Target, a DUF349 domain-containing protein: MESVEENFRNLKEFQRRWTEIGFVPLKDKEQVQQRYKEAITRHFEGLKMDDERKNLLRFRNRLDALQQKPRGNQKIKAERERLIGKLKQLENEISLWENNIGFFIKSKNAESMISEVQKKIDDAKARITELEEKIRIIDMHISES

Starting minibinder: MTKEEKKEILKEYREKSKEMFKAMLDRYNEFKKEGEDPYDMLKAFLQLFKSFTQEYKDKLNED

Co-folded model of the target and the binder:
Amino acid sequence: MESVEENFRNLKEFQRRWTEIGFVPLKDKEQVQQRYKEAITRHFEGLKMDDERKNLLRFRNRLDALQQKPRGNQKIKAERERLIGKLKQLENEISLWENNIGFFIKSKNAESMISEVQKKIDDAKARITELEEKIRIIDMHISES
Amino acid sequence: MTKEEKKEILKEYREKSKEMFKAMLDRYNEFKKEGEDPYDMLKAFLQLFKSFTQEYKDKLNED
């Protein structure tokens, strides 16, 4: 955790100092800016992966704590059902969105609309992957008990 | 949220709405030219536009 936050602060400070310098020769400027953008992108991707790992660890800890409470098994089952319900809701939303934009795929005036809906579809697919991991963790937790 | 931020969100909504309606009208005219029933396309458009409009309502109300 220290290294993740320190890396983010260091990247922000590097970005600030780079902007303040302003004296990169013009012919090299595009190449240098491209490598800077690539470094920024890689850093944020690493932060995203660390956040996902932390989210799943917190979820495991909540299951362990829930197991210790009265009616823990019932509460874990209810959480599993809640996650499955959300999963099905997202699957239905994706199917509807894909069907609806299908009427407009080749329309030149629809590029912005399709792009925005496709982003929602992609986000929903990422949420489904996260939910599937949590359900798998619940199932492993139950089988280990 | 500032008044200028709200004006920019509303301007964006109006501009994107125009693009969406142009796309719908183009498809509608294609269906009519081919003698096809545009009902399912219009239903799909209304669902897309409703979701788009709700997204902008949420932007205006959350800040």
């Amino acid at each position: 955790m220290e290294s993740v936050e320190e890396n983010f602060r260091n990247l922000k400070e590097f970005q600030r100092r780079w902007t303040e310098i302003g004296f990169v020769p013009l012919k090299d400027k595009e190449q240098v800016q491209q490598r800077y953008k690539e470094a920024i992108t890689r850093h944020f991707e690493g932060l995203k992966m660390d956040d996902e790992r932390k989210n799943l660890l917190r979820f495991r800890n909540r299951l362990d704590a829930l197991q210790q409470k009265p009616r823990g098994n019932q509460k874990i089952k209810a959480e599993r059902e809640r996650l499955i319900g959300k999963l099905k809701q997202l699957e239905n939303e994706i199917s509807l969105w894909e069907n609806n934009i299908g009427f407009f795929i080749k329309s030149k005036n629809a590029e912005s609309m399709i792009s925005e809906v496709q982003k929602k579809i992609d986000d929903a697919k990422a949420r489904i992957t996260e939910l599937e991991e949590k359900i798998r963790i619940i199932d492993m937790h139950i089988s280990e008990s | 949220m500032t008044k200028e931020e709200k004006k920019e969100i509303l301007k964006e909504y109006r501009e994107k709405s125009k693009e969406m309606f142009k796309a719908m009208l183009d498809r509608y005219n294609e269906f009519k030219k081919e003698g096809e029933d545009p009902y399912d396309m219009l239903k799909a458009f209304l669902q897309l536009f409703k979701s788009f409009t709700q997204e902008y309502k949420d932007k205006l109300n959350e800040d």

All structures and effects on binding here are computational predictions, not measurements.

## Mutant 1

True or false: changing the binder's E to K at position 19, M to L at 41 and E to S at 55 would improve predicted binding.

Result: True, and this becomes the parent sequence. Binder L41 keeps methionine's contacts with target F103 and F104, binder M24 gains one with F104, and position 19 stays peripheral. Removing binder E55 sacrifices a salt bridge to target K120 but may relieve repulsion from target E116.

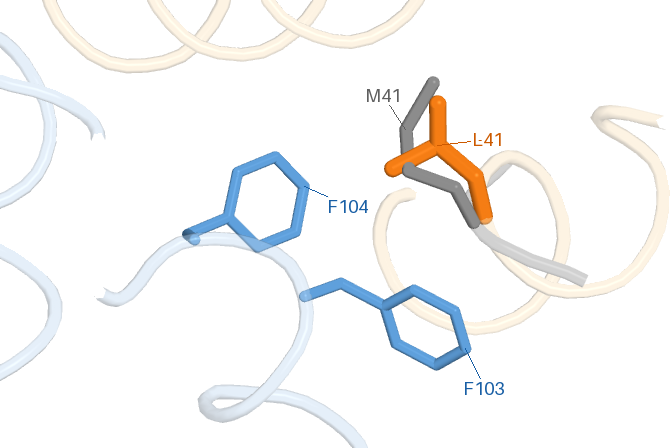
M to L at position 41 beside target F103 and F104, with the old side chain gray, the new orange and target residues blue. Dashes in these pictures mark polar contacts in a single prediction; some don't hold up in repeat predictions, and the text doesn't count them.

## Mutant 2

What is the expected affinity change for K to E at position 19, R to M at 27 and D to Q at 40?

Result: A large decrease, with no reliable placement. Binder R27 normally hydrogen-bonds to the backbone of target F103, which methionine's side chain cannot do, making it a plausible cause.

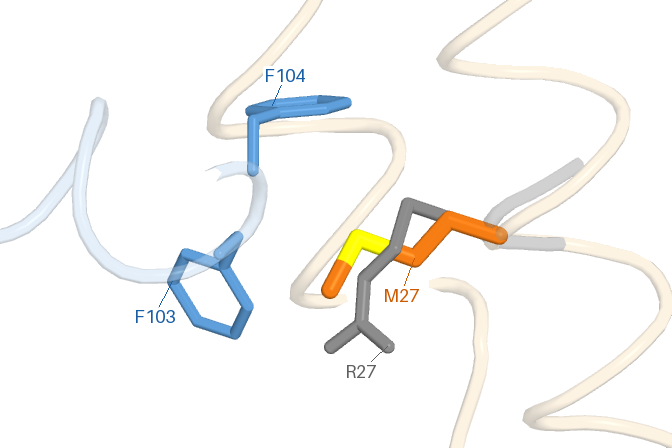
R to M at position 27, overlaid on the parent pose beside target F103 and F104.

## Mutant 3

How do R to L at position 27, A to H at 44 and L to Y at 48 alter target recognition?

Result: Predicted recognition worsens sharply, and the pose becomes uncertain. Leucine cannot supply binder R27's hydrogen bond, while larger side chains at 44 and 48 may crowd the surface around target N100.

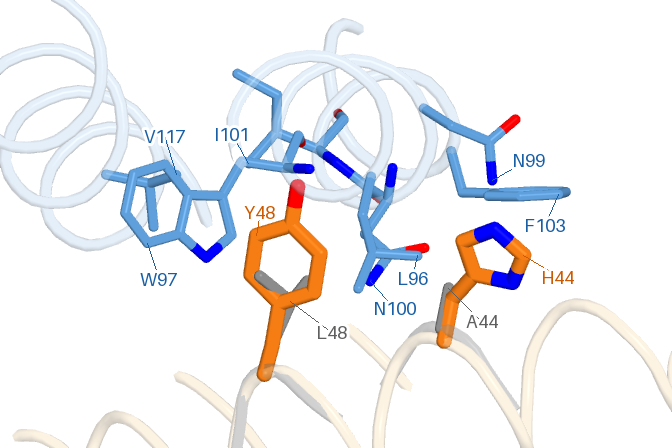
L to Y at position 48 and A to H at 44, overlaid near target N100, I101 and F103.

## Mutant 4

Do K to D at position 16, L to R at 41 and F to R at 45 improve recognition?

Result: No, predicted recognition is far worse, with no convincing complex. Aspartate could repel target E116, binder K16's salt-bridge partner, and both arginines put charge where hydrophobic side chains meet target F104.

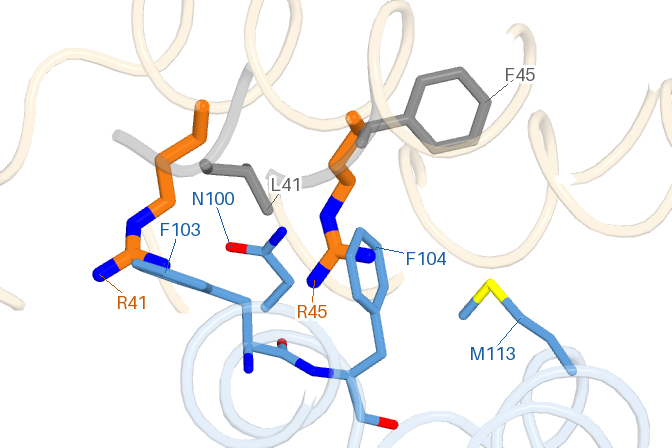
F to R at position 45 and L to R at 41, overlaid near target F103, F104 and M113.

## Mutant 5

Does a mutant with K to N at position 16, L to I at 41 and L to F at 48 outperform the parent sequence?

Result: No, it is predicted to underperform badly and cannot be placed reliably. Binder K16's charge is gone, and the reshaped hydrophobic side chains may fit poorly around target F104.

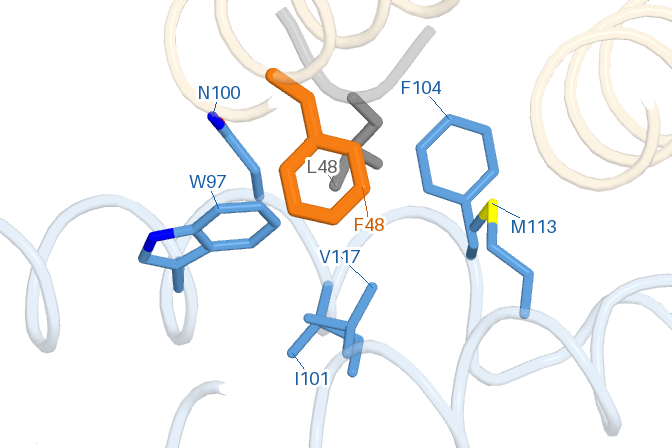
L to F at position 48, with target I101, F104 and M113.

## Mutant 6

True or false: A to P at position 23, L to I at 41 and L to A at 48 would strengthen binding.

Result: False, predicted binding is much weaker. The binder shifts pose, and none of these positions keeps a steady contact. Proline may distort the helix facing target N109 and A110, while alanine removes much of binder L48's packing surface.

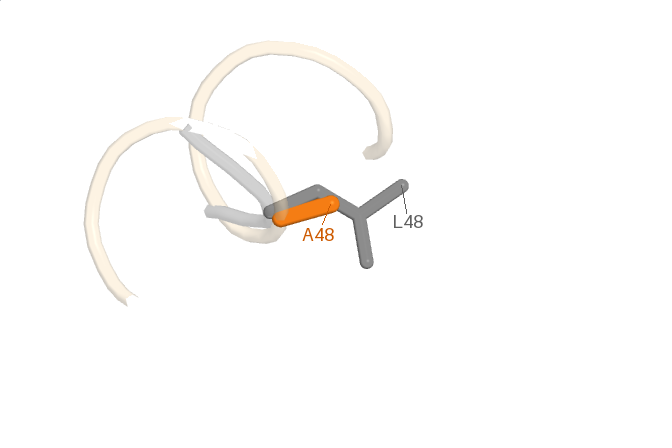
L to A at position 48, with the parent binder laid onto the mutant's pose.

## Mutant 7

What affinity change is expected from F to Y at position 31, L to I at 41 and S to R at 51?

Result: A steep decrease, without a trustworthy pose. The first two edits may disturb packing against target F103. Arginine could also repel target K120, to which binder S51 hydrogen-bonds in the parent sequence.

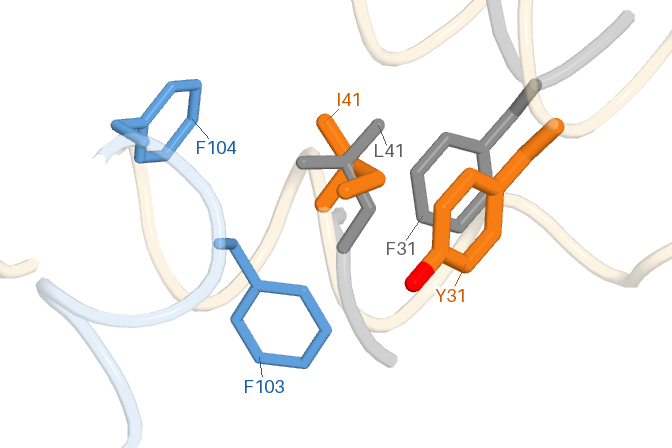
L to I at position 41 and F to Y at 31, beside target F103 and F104.

## Mutant 8

How does recognition respond to K to V at position 19, M to V at 20 and A to S at 44?

Result: Predicted recognition worsens greatly, leaving placement unresolved. Adjacent valines may destabilize the helix facing target M113, and serine adds polarity where binder A44 rests against target N100 and F103.

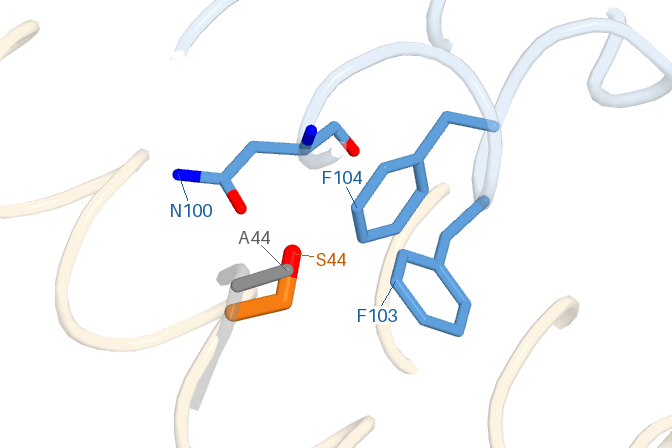
A to S at position 44, overlaid near target N100, F103 and F104.

## Mutant 9

Do K to R at position 19, R to Q at 27 and L to A at 48 confer better recognition?

Result: No, modelled recognition falls sharply, and no dependable pose emerges. Binder K19 only grazes the target, so shortening binder R27 and L48, which both contact target F104, seems the likelier cause.

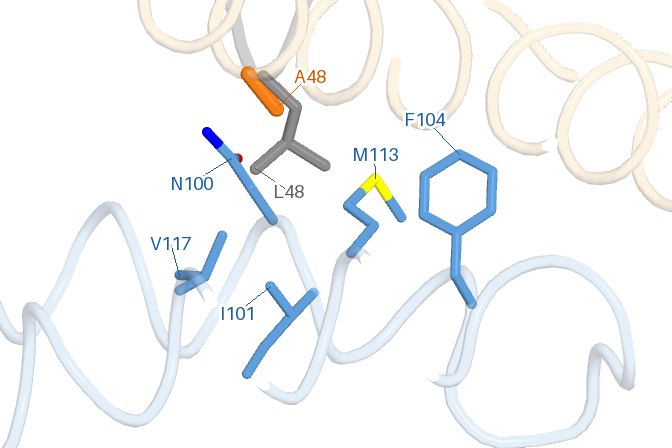
L to A at position 48, overlaid near target I101, F104 and M113.

## Mutant 10

Does combining K to Q at position 16, A to S at 23 and D to Y at 40 beat the parent sequence?

Result: No, predicted binding is far poorer and the pose unclear. Glutamine cannot form a salt bridge with target E116. Serine may suit target A110 less well than alanine does, and tyrosine could crowd target F103.

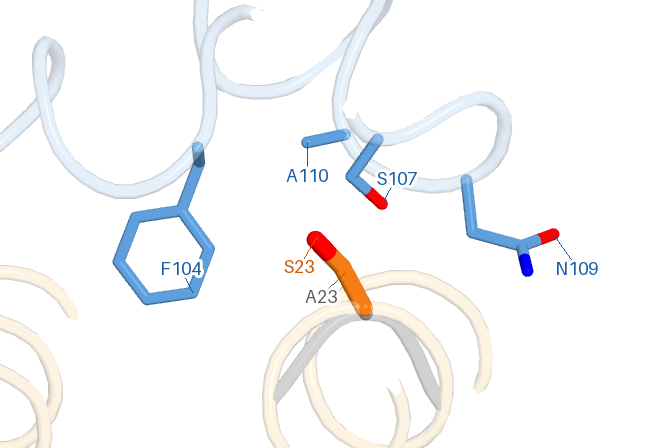
A to S at position 23, overlaid near target N109 and A110.

## Mutant 11

True or false: a mutant with M to A at position 20 would outperform the parent sequence.

Result: True, predicted binding improves, and the edit is carried forward. Alanine still touches target M113. Binder K16, F45 and L48 gain contacts with target S112, M113 and V117 respectively, although binder S51 loses its hydrogen bond to target K120. The smaller side chain may let the helices settle closer.

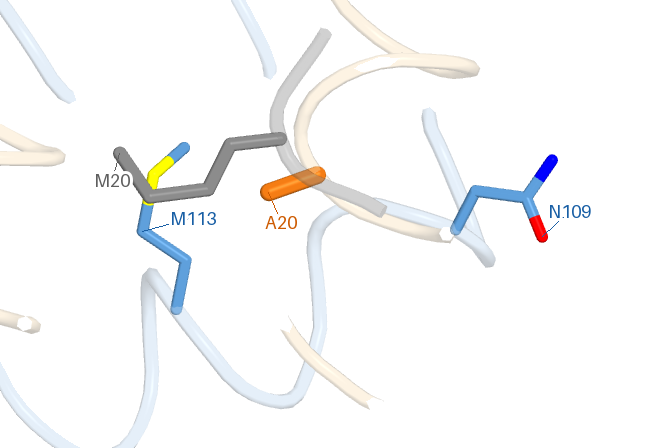
M to A at position 20, beside target N109 and M113.

## Mutant 12

What is the expected affinity change for A to F at position 20, R to V at 27 and S to N at 55?

Result: A large drop, with the binding arrangement in doubt. Phenylalanine restores bulk beside target M113, valine cannot replace binder R27's hydrogen bond, and asparagine may disturb the contact with target E116.

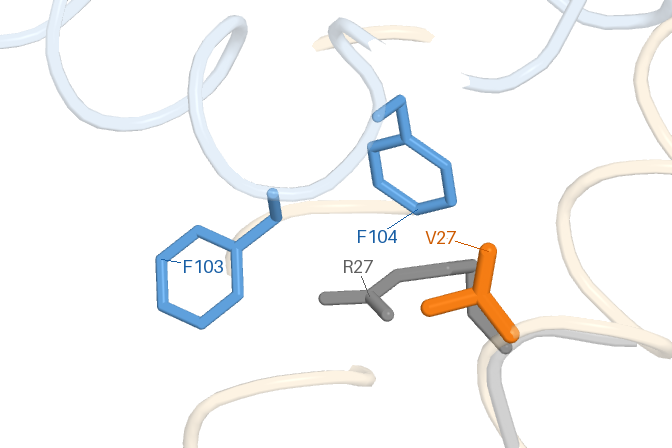
R to V at position 27, overlaid near target F103 and F104.

## Mutant 13

How does K to A at position 22 alter recognition?

Result: Predicted recognition is essentially unchanged, so the parent sequence stays. Contact with target N109 fades, while binder S51 gains a hydrogen bond to target W97. The lysine appears dispensable.

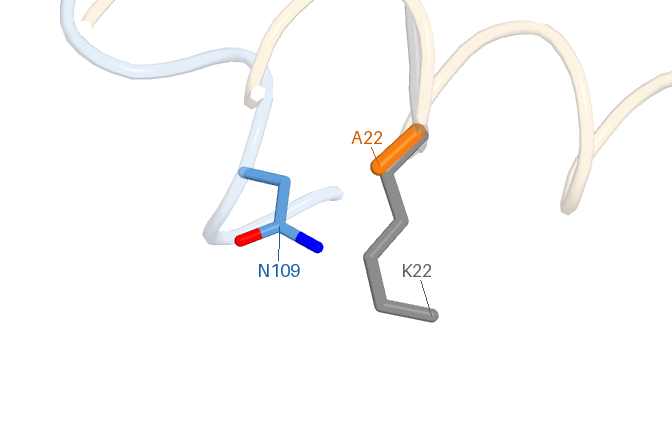
K to A at position 22, beside target N109.

## Mutant 14

Do D to Q at position 40, Q to N at 47 and S to L at 51 improve recognition?

Result: Yes, predicted recognition improves, and all three enter the parent sequence. Binder Q40 and N47 preserve contacts with target F103 and N100 respectively. Where serine meets only target K120, leucine also reaches W97 and V117. That wider hydrophobic contact may explain the gain, though no mutant isolates it.

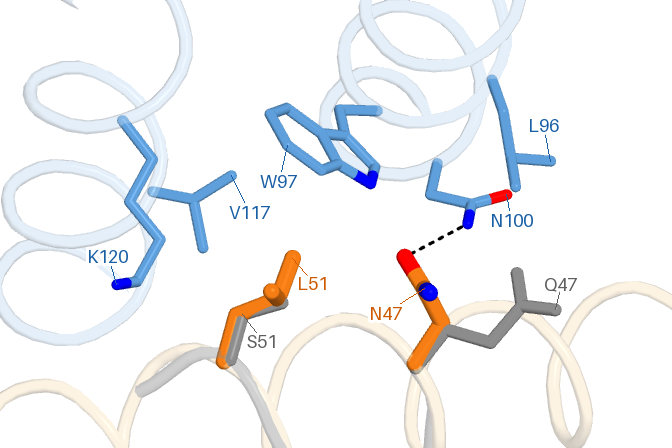
S to L at position 51 and Q to N at 47, with target W97, N100, V117 and K120.

## Mutant 15

Does a mutant with F to D at position 31, F to M at 52 and K to R at 59 outperform the parent sequence?

Result: No, it is predicted to underperform. Binder M52 retains contact with target M113 and E116, but D31 loses target F103, and R59 lacks lysine's salt bridge to E116. Binder K16 gains that bridge, while binder M24, N47 and S55 lose contacts. Together, the losses probably outweigh it.

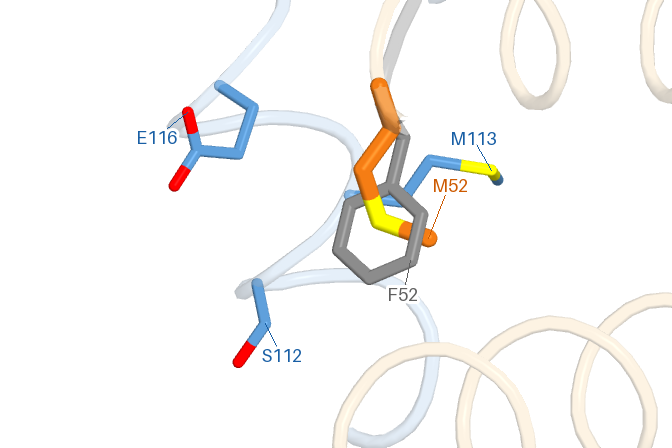
F to M at position 52, beside target S112, M113 and E116.

## Mutant 16

True or false: M to Q at position 24, R to K at 27 and L to Y at 48 would improve binding.

Result: False, predicted binding is far worse, with no credible pose. All three replaced residues contact target F104, so added polarity and altered shape may spoil that fit, even with position 27 still positive.

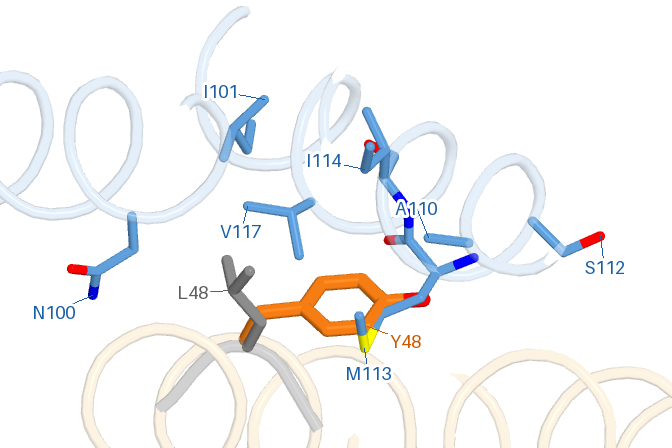
L to Y at position 48, overlaid near target I101, M113 and V117.

## What the target wants

The best design is mutant 14, which includes the edits of mutants 1 and 11: MTKEEKKEILKEYREKSKKAFKAMLDRYNEFKKEGEDPYQLLKAFLNLFKLFTQSYKDKLNED

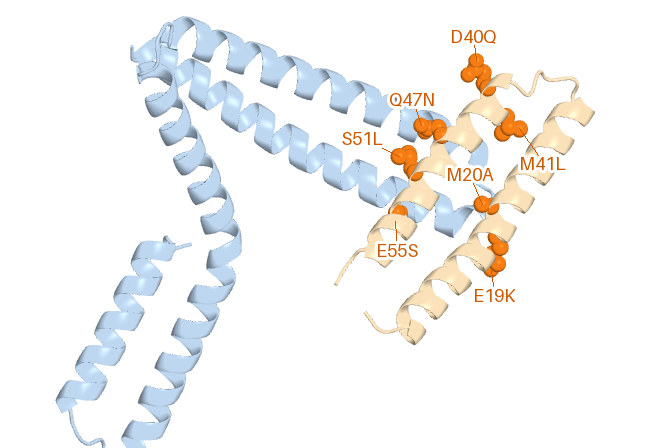
The final complex, with the target pale blue, the binder pale orange and side chains changed from the start as orange spheres.

This design is predicted to bind far better than the starting one. The predictions favor hydrophobic cover for target F103, F104 and M113, supplied by binder M24, F31, L41, F45, L48, F49 and F52, with L51 extending it to target W97 and V117. They also favor small side chains at binder positions 20, 23 and 44, though only alanine at 20 is tested alone.

Around this core, the favored binder keeps R27 for the backbone of target F103 and an amide at 47 for target N100. Its neutral S55 and positive K59 face target E116.

The predictions argue against charge in the core, proline in the contacting helix, isoleucine at 41, and replacing binder R27 or L48. These warnings all come from combined edits, so each edit's share of the harm remains uncertain.